A nanobody against a putative nitrogen fixation-like protein

The starting design is a 123-residue nanobody that holds its target, a putative nitrogen fixation-like protein from Magnetofaba australis, mainly through CDR3. Every structure and change in binding described here is computed, and none is measured in the lab. Residues are numbered sequentially along each chain, not by an antibody scheme.

Target sequence: MIFLTESRYTPQERKSMKVAITSQNRKSVTQHAGKCRNYWLYTVEAGVVVNKELLELPMGQAFHDWPHGQPHPIDGVDLYITASVGQGLRNRLAQNGTHVVITEQTDLELALEEGLASLAAE

Starting nanobody: QVQLQESGGGLVQAGGSLRLSCAASERNKDIRARGWFRQAPGREREFLAQISLEGGTTYYAESVKDRTTISRDNAKNTVYLEMNNLNADDTGIYFCAASYLRRTKDEDVWKYWGQGTQVTVSS

A model of the two together, with the target as the first chain:
Amino acid sequence: MIFLTESRYTPQERKSMKVAITSQNRKSVTQHAGKCRNYWLYTVEAGVVVNKELLELPMGQAFHDWPHGQPHPIDGVDLYITASVGQGLRNRLAQNGTHVVITEQTDLELALEEGLASLAAE
Amino acid sequence: QVQLQESGGGLVQAGGSLRLSCAASERNKDIRARGWFRQAPGREREFLAQISLEGGTTYYAESVKDRTTISRDNAKNTVYLEMNNLNADDTGIYFCAASYLRRTKDEDVWKYWGQGTQVTVSS
């Protein structure tokens, strides 16, 4: 039996981490995560923040309103940063393996640095 | 409020080197990194290098890492950029910047920016 030969070159696996910060006003960290439709998403590669982009969800598609059991655009983020979150959403994020940070920082990048530091301490 | 001021720009011969300085007007305990960007006419601003203020760890854009050095003098609250083997594509405005993040190359997360200094590479 001939089996397919794997490539001799195996690229070093890159750990790409996704971070979400709730930002309904698009300017700062906001509270009430389950009602939030706008997020700043950051991509972190090998400890370097390489991208920042805005995610705007349509009216009626905040996490509170999302169909139960359906994939949500925020599923799969590794770090979720917010000023406050209800227990239901917090439990779902934990089930997804998402680390949740509640912050008093209003500046997005100060909050991001706080959240990244908290992951490194674990 | 932190103000950043670049110096050391001007005309440079192709094949030559540049050395830029960026002085900060005051310390800000939340600033964790300083860095350099550049912008050629008609193109997007591009990341070049950054240095973390704690520990001095550096990070470079792949396109320039083999000929670029970022360094710092914490006593003077100043960072430097040296780039060797210049060519016409290195012509542009060079900006220094400061970030609350320890490591980033994404332009949109840098909080403080200098006004920029022109570097022109002649053939």

CDR3 runs along a target strand spanning Val48 to Lys52. The nanobody's Arg103, Thr104 and Lys105 hydrogen-bond to the backbone of target Val49, and its Asp106 lies against Val50 and Asn51. Next to the strand, a target helix presents Glu109, Leu110, Leu112 and Glu113. The nanobody's Tyr100 rests on this helix, while Leu101 and Val109 each touch both helix and strand. Its Arg32 and Arg102 form salt bridges with target Glu113, and its Lys111 with target Asp107 and Glu109. Elsewhere, nanobody Asp30 touches target Leu110, and nanobody Tyr59 touches target Val48.

All changes are made in the nanobody. Each mutant is built on and compared with the current lead, which at first is the starting design.

V109A is predicted to diminish binding sharply. The nanobody's Val109 touches target Tyr42, Lys52 and Glu109, whereas alanine reaches only Glu109. Nanobody Asp106 gains a salt bridge to target Lys52 but also comes close to the like-charged Glu109. Hydrogen bonds from nanobody Arg102 and Thr104 disappear, as does the Tyr59 contact. In this setting, valine may brace the loop and keep the two acids apart.

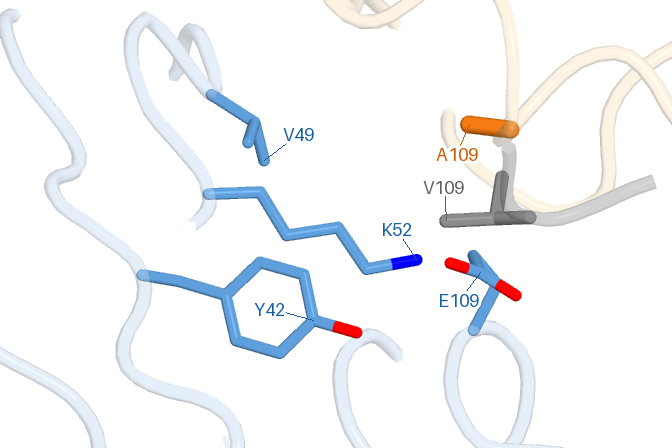
V109A beside target Tyr42, Val49, Lys52 and Glu109, with the old side chain in gray, the new one in orange and target residues in blue. Dashes in these pictures mark polar contacts in a single prediction; some don't hold up in repeat predictions, and the text doesn't count them.

Y59M+L101Y+R102H comes out behind in the prediction. Met59 still touches target Val48. Tyr101 keeps the leucine's contacts, reaches target Leu116 and hydrogen-bonds to the backbone of Gly47, while His102 trades the salt bridge with target Glu113 for a hydrogen bond. The loop gains bonds to target Lys52, but nanobody Lys105 loses its hold on target Val49 and Val50. The new contacts may not repay the weaker strand pairing, though no single change can be blamed.

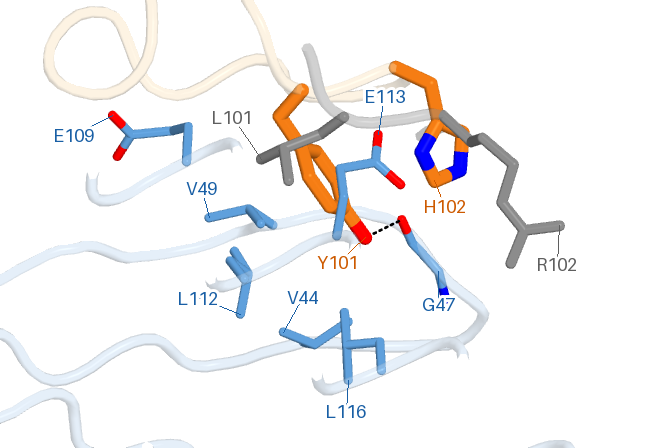
L101Y and R102H among target Gly47, Val49, Glu109, Leu112, Glu113 and Leu116.

With D30R+R102S+D106H, predicted binding is essentially unchanged. Arg30 touches target Leu110 as the aspartate does. Ser102 gives up the salt bridge to target Glu113 but hydrogen-bonds to it through both backbone and side chain. His106 stays against target Val50 and Asn51 and also reaches Lys52. The salt bridge at position 102 seems dispensable here, although gains and losses could be cancelling.

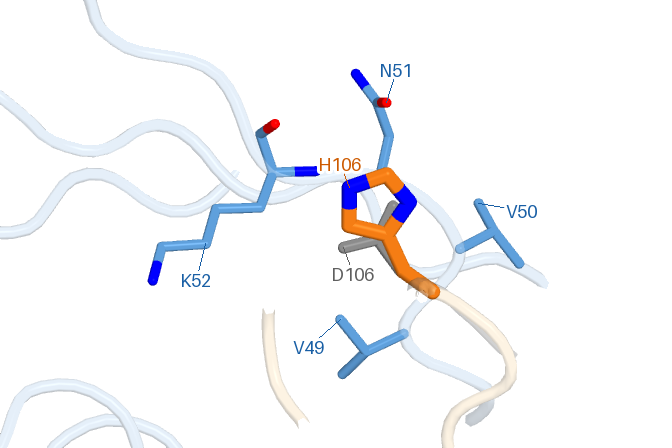
D106H alongside target Val49, Val50, Asn51 and Lys52.

R32F+Y59R+R103V is computed to be highly unfavorable, and the nanobody no longer has a reliable placement on the target. In the current lead, Arg32 pairs with target Glu113, Tyr59 touches target Val48, and Arg103 lies along target Gly47 and Val48. Phenylalanine cannot form a salt bridge, and a short, branched valine may cover the strand poorly, but there are no new contacts to test either idea.

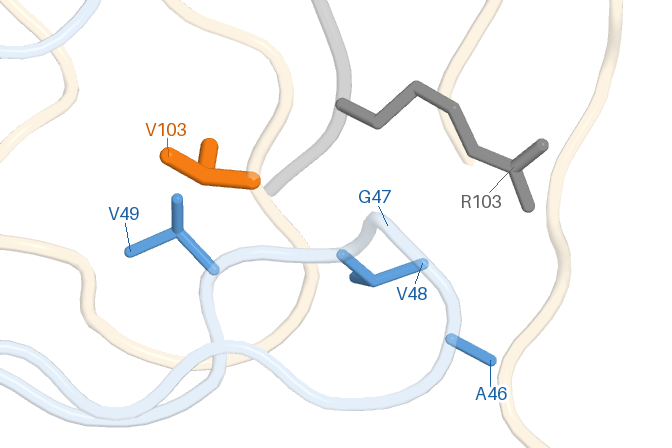
R103V laid onto the current lead's pose, near target Ala46, Gly47, Val48 and Val49.

L101F+R103N+V109Y also falls far behind in the prediction, with no dependable model of the complex. The nanobody's Leu101 and Val109 both fit between the target's strand and helix, so aromatic rings at both positions may be too bulky. Asparagine also shortens the side chain lying along target Val48. These effects cannot be separated.

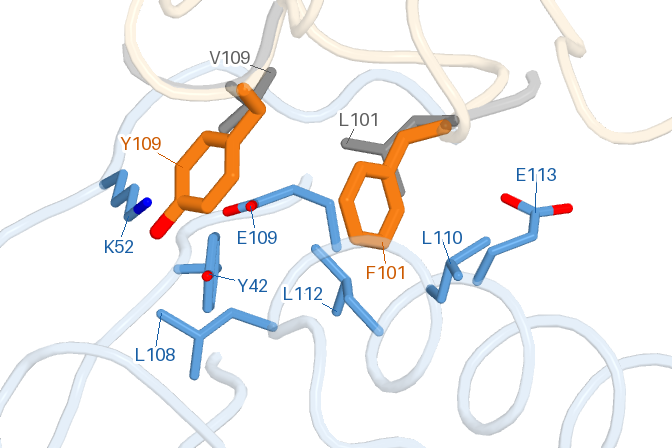
V109Y and L101F laid onto the current lead's pose, with target Tyr42, Lys52, Glu109, Leu110, Leu112 and Glu113.

For R32N+R102E+T104Y, the predicted loss of binding is large and the binding mode becomes uncertain. The mutant removes both arginines that pair with target Glu113 and puts an acid in place of one, which plausibly turns attraction into repulsion. It also replaces the small Thr104, which hydrogen-bonds to the backbone of target Val49, with a ring that may not fit.

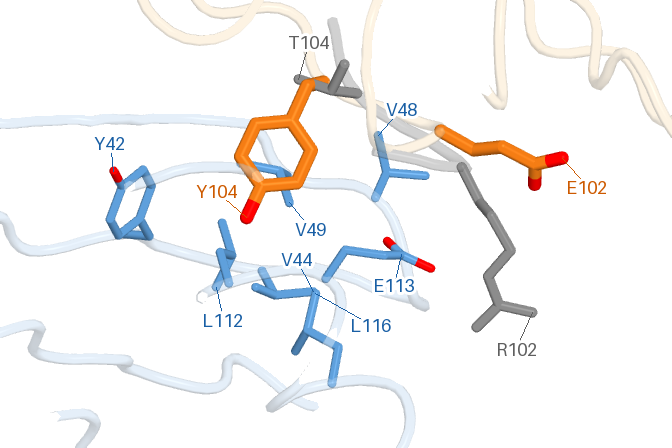
T104Y and R102E laid onto the current lead's pose, near target Val48, Val49, Leu112 and Glu113.

D30R by itself is predicted to diminish binding. Both aspartate and arginine touch target Leu110, so the contacts do not explain the drop. Since the earlier mutant containing D30R holds level, its other changes may offset this cost.

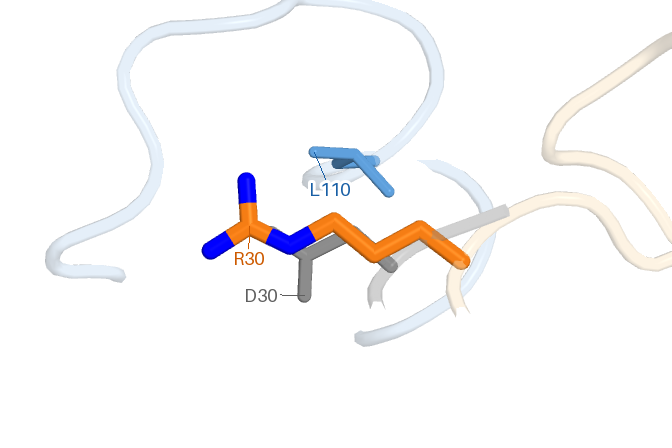
D30R next to target Leu110.

K105T is predicted to boost binding and becomes the current lead. Threonine keeps the backbone hydrogen bond to target Val49 but loses the lysine's contact with Val50, and neighboring nanobody Asp106 gains a hydrogen bond to the backbone of target Lys52. Threonine's branched side chain favors an extended backbone, which may help this stretch of CDR3 line up with the target strand.

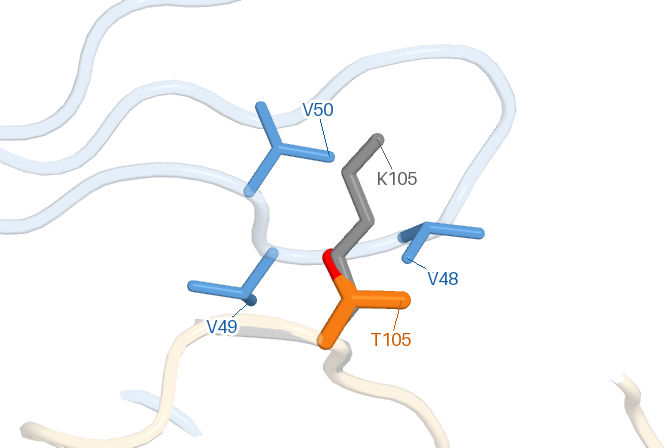
K105T beside target Val48, Val49 and Val50.

D30R, now added to the K105T design, again comes out behind in the prediction. The contact with target Leu110 persists and offers no explanation. Arginine gains no salt bridge here, despite the acidic residues on the target helix.

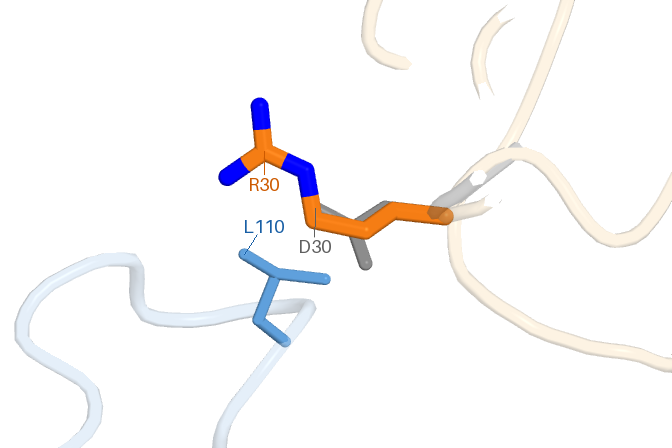
Position 30 of the nanobody with the D30R change, beside target Leu110.

R32Y+Y100M+D106E is computed to be unfavorable. Tyr32 touches target Glu113 without a salt bridge. Met100 keeps target Glu109 and Leu110 but loses Asp107, and Glu106 stays against target Val50 and Asn51 but loses the hydrogen bond to the Lys52 backbone. Each change gives something up, and their shares of the loss are unknown.

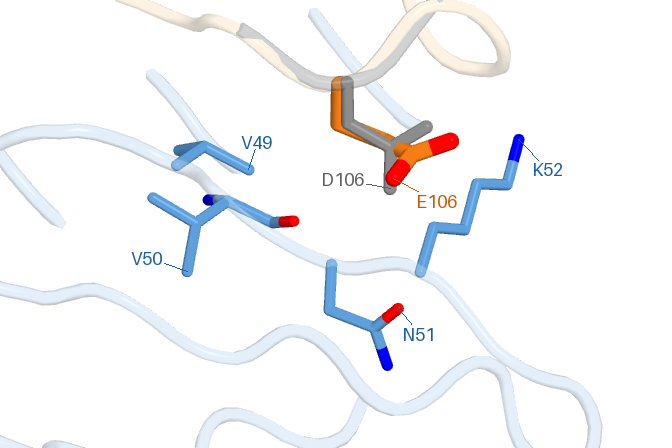
D106E alongside target Val49, Val50, Asn51 and Lys52.

Y100E is predicted to diminish binding severely, leaving no trustworthy docked arrangement. The tyrosine ring covers target Asp107, Glu109 and Leu110. Glutamate probably costs twice, removing a broad surface from the leucine and bringing a negative charge next to the target's acids.

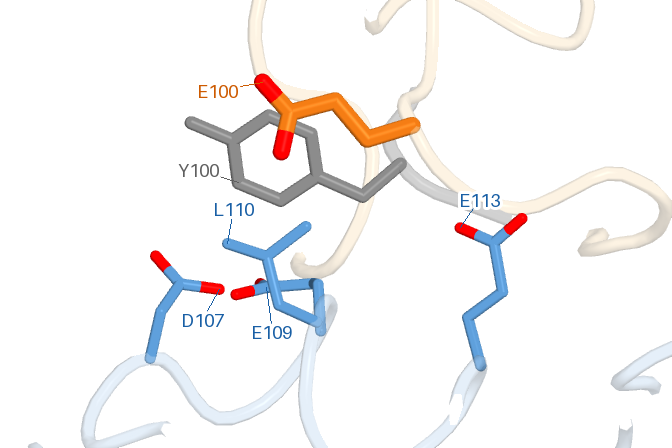
Y100E with target Asp107, Glu109, Leu110 and Glu113.

D30T+R103E+D108Y comes out far behind in the prediction, and its position on the target is unresolved. In the current lead, Asp30 touches target Leu110, Asp108 only grazes target Lys52, and Arg103 lies against target Val48 while bonding to the Val49 backbone. Reversing the charge at 103 may be costly against this acidic site. Every mutant that replaces Arg103 loses its placement, but each carries other changes too.

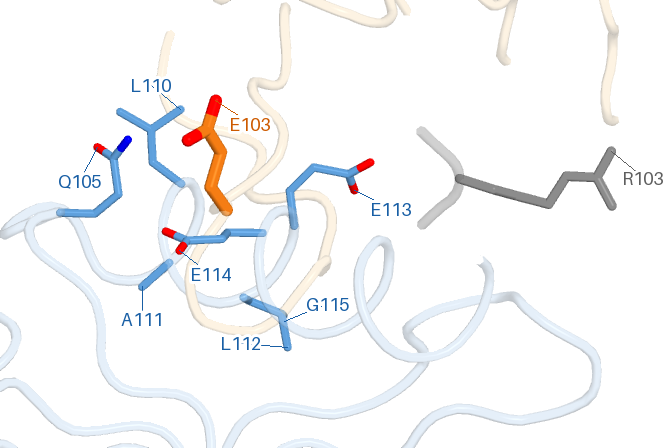
R103E laid onto the current lead's pose, with target Gln105 and Leu110 through Gly115.

Y100F makes no appreciable difference to predicted binding. Phenylalanine touches the same target residues as tyrosine: Asp107, Glu109 and Leu110. Together with the glutamate result, this suggests that the ring does the work and the hydroxyl is optional.

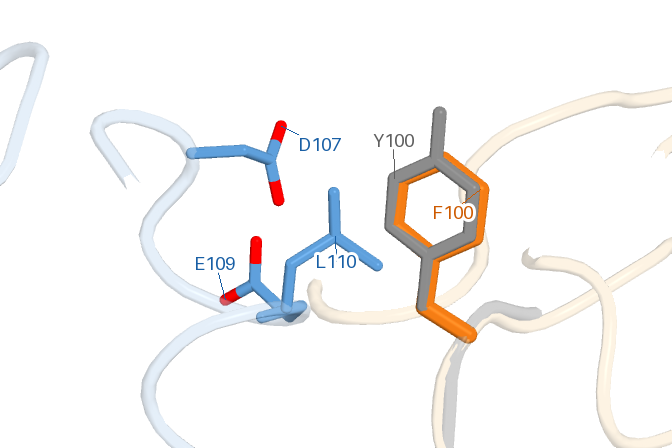
Y100F against target Asp107, Glu109 and Leu110.

R32K is computed to be about neutral. Lysine remains against target Glu113 but does not form the arginine's salt bridge. That bridge seems unnecessary, perhaps because the positive charge stays nearby and nanobody Arg102 still pairs with the same glutamate.

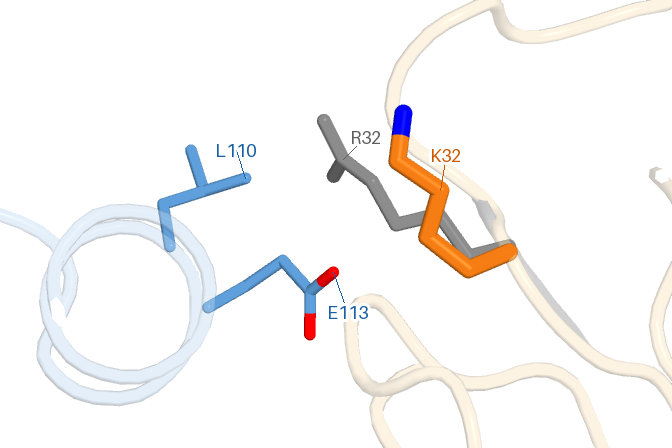
R32K near target Leu110 and Glu113.

G55D+D106H+V109A comes out ahead in the prediction and becomes the current lead, with K105T retained. Position 55 in CDR2 has no lasting target contact as either residue. His106 stays against target Val50 and Asn51 and hydrogen-bonds to Asn51. It loses the aspartate's bond to the Lys52 backbone, but nanobody Asp108 now bonds to that residue through its own backbone. Ala109 loses target Tyr42 and Lys52 and only brushes Glu109.

V109A alone is strongly unfavorable in the prediction for the starting design, where it leaves nanobody Asp106 close to target Glu109. Histidine removes that negative charge, which may be why alanine is tolerated here. G55D and K105T also distinguish the two mutants, so neither the rescue nor the gain can be assigned to one change.

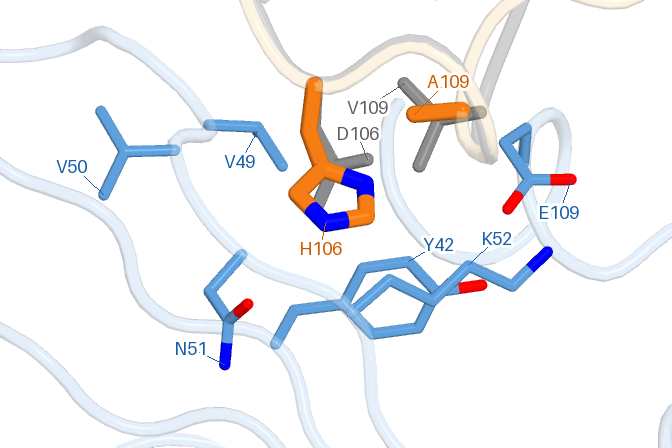
D106H and V109A with target Tyr42, Val49, Val50, Asn51, Lys52 and Glu109.

D30E leaves predicted binding about level and is not carried forward. Glutamate touches target Leu110 just as aspartate does, so the position appears to accept an acid of either length.

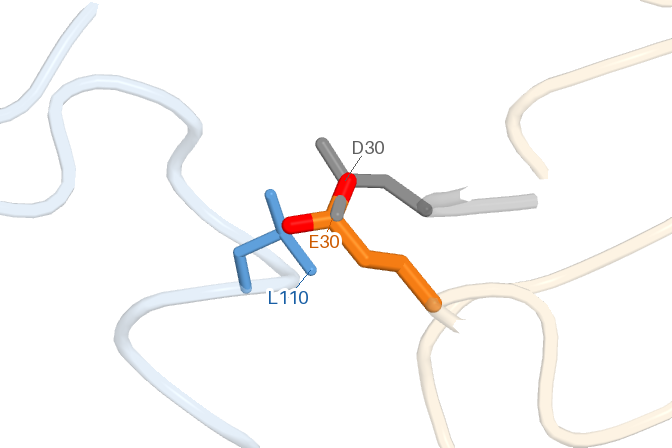
D30E next to target Leu110.

The best design overall is G55D+K105T+D106H+V109A, which has a confidently modelled interface and is predicted to bind better than the starting design.

Final nanobody: QVQLQESGGGLVQAGGSLRLSCAASERNKDIRARGWFRQAPGREREFLAQISLEDGTTYYAESVKDRTTISRDNAKNTVYLEMNNLNADDTGIYFCAASYLRRTTHEDAWKYWGQGTQVTVSS

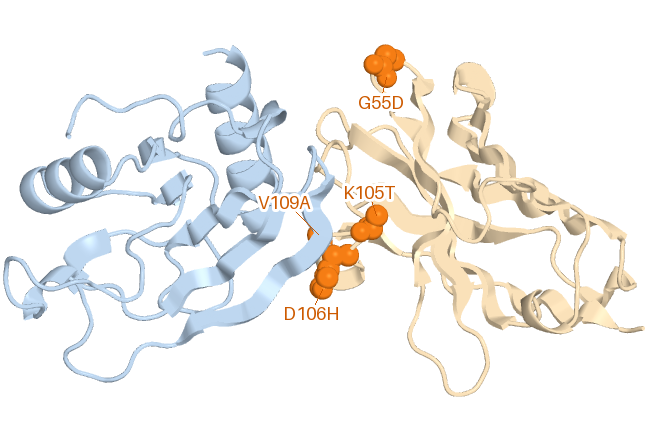
The whole final complex, with the target in pale blue, the nanobody in pale orange and the side chains that differ from the start as orange spheres.

Against this target, the predictions favor a CDR3 that pairs with the exposed strand while covering the adjacent helix. Nanobody positions 103 to 105 carry the bonds to the target Val49 backbone, best supplied here by Arg103, Thr104 and Thr105. Of these, only threonine at 105 is shown to help as a single change. Position 100 favors an aromatic ring, tyrosine or phenylalanine, over target Leu110, and leucine remains the best-supported choice at 101. Histidine at 106 with alanine at 109 is favored as part of the final combination, while valine is the safer choice at 109 when 106 is aspartate.

The predictions also support keeping basic residues at nanobody positions 32, 102 and 111, facing target Glu113, Glu109 and Asp107, although individual salt bridges to Glu113 can be spared and 111 is untested. They argue against glutamate at 100 and against arginine at 30, where an acid does better. With less certainty, because the changes come in groups, they discourage replacing Arg103, putting an acid at 102, and crowding large rings into positions 101, 104 and 109.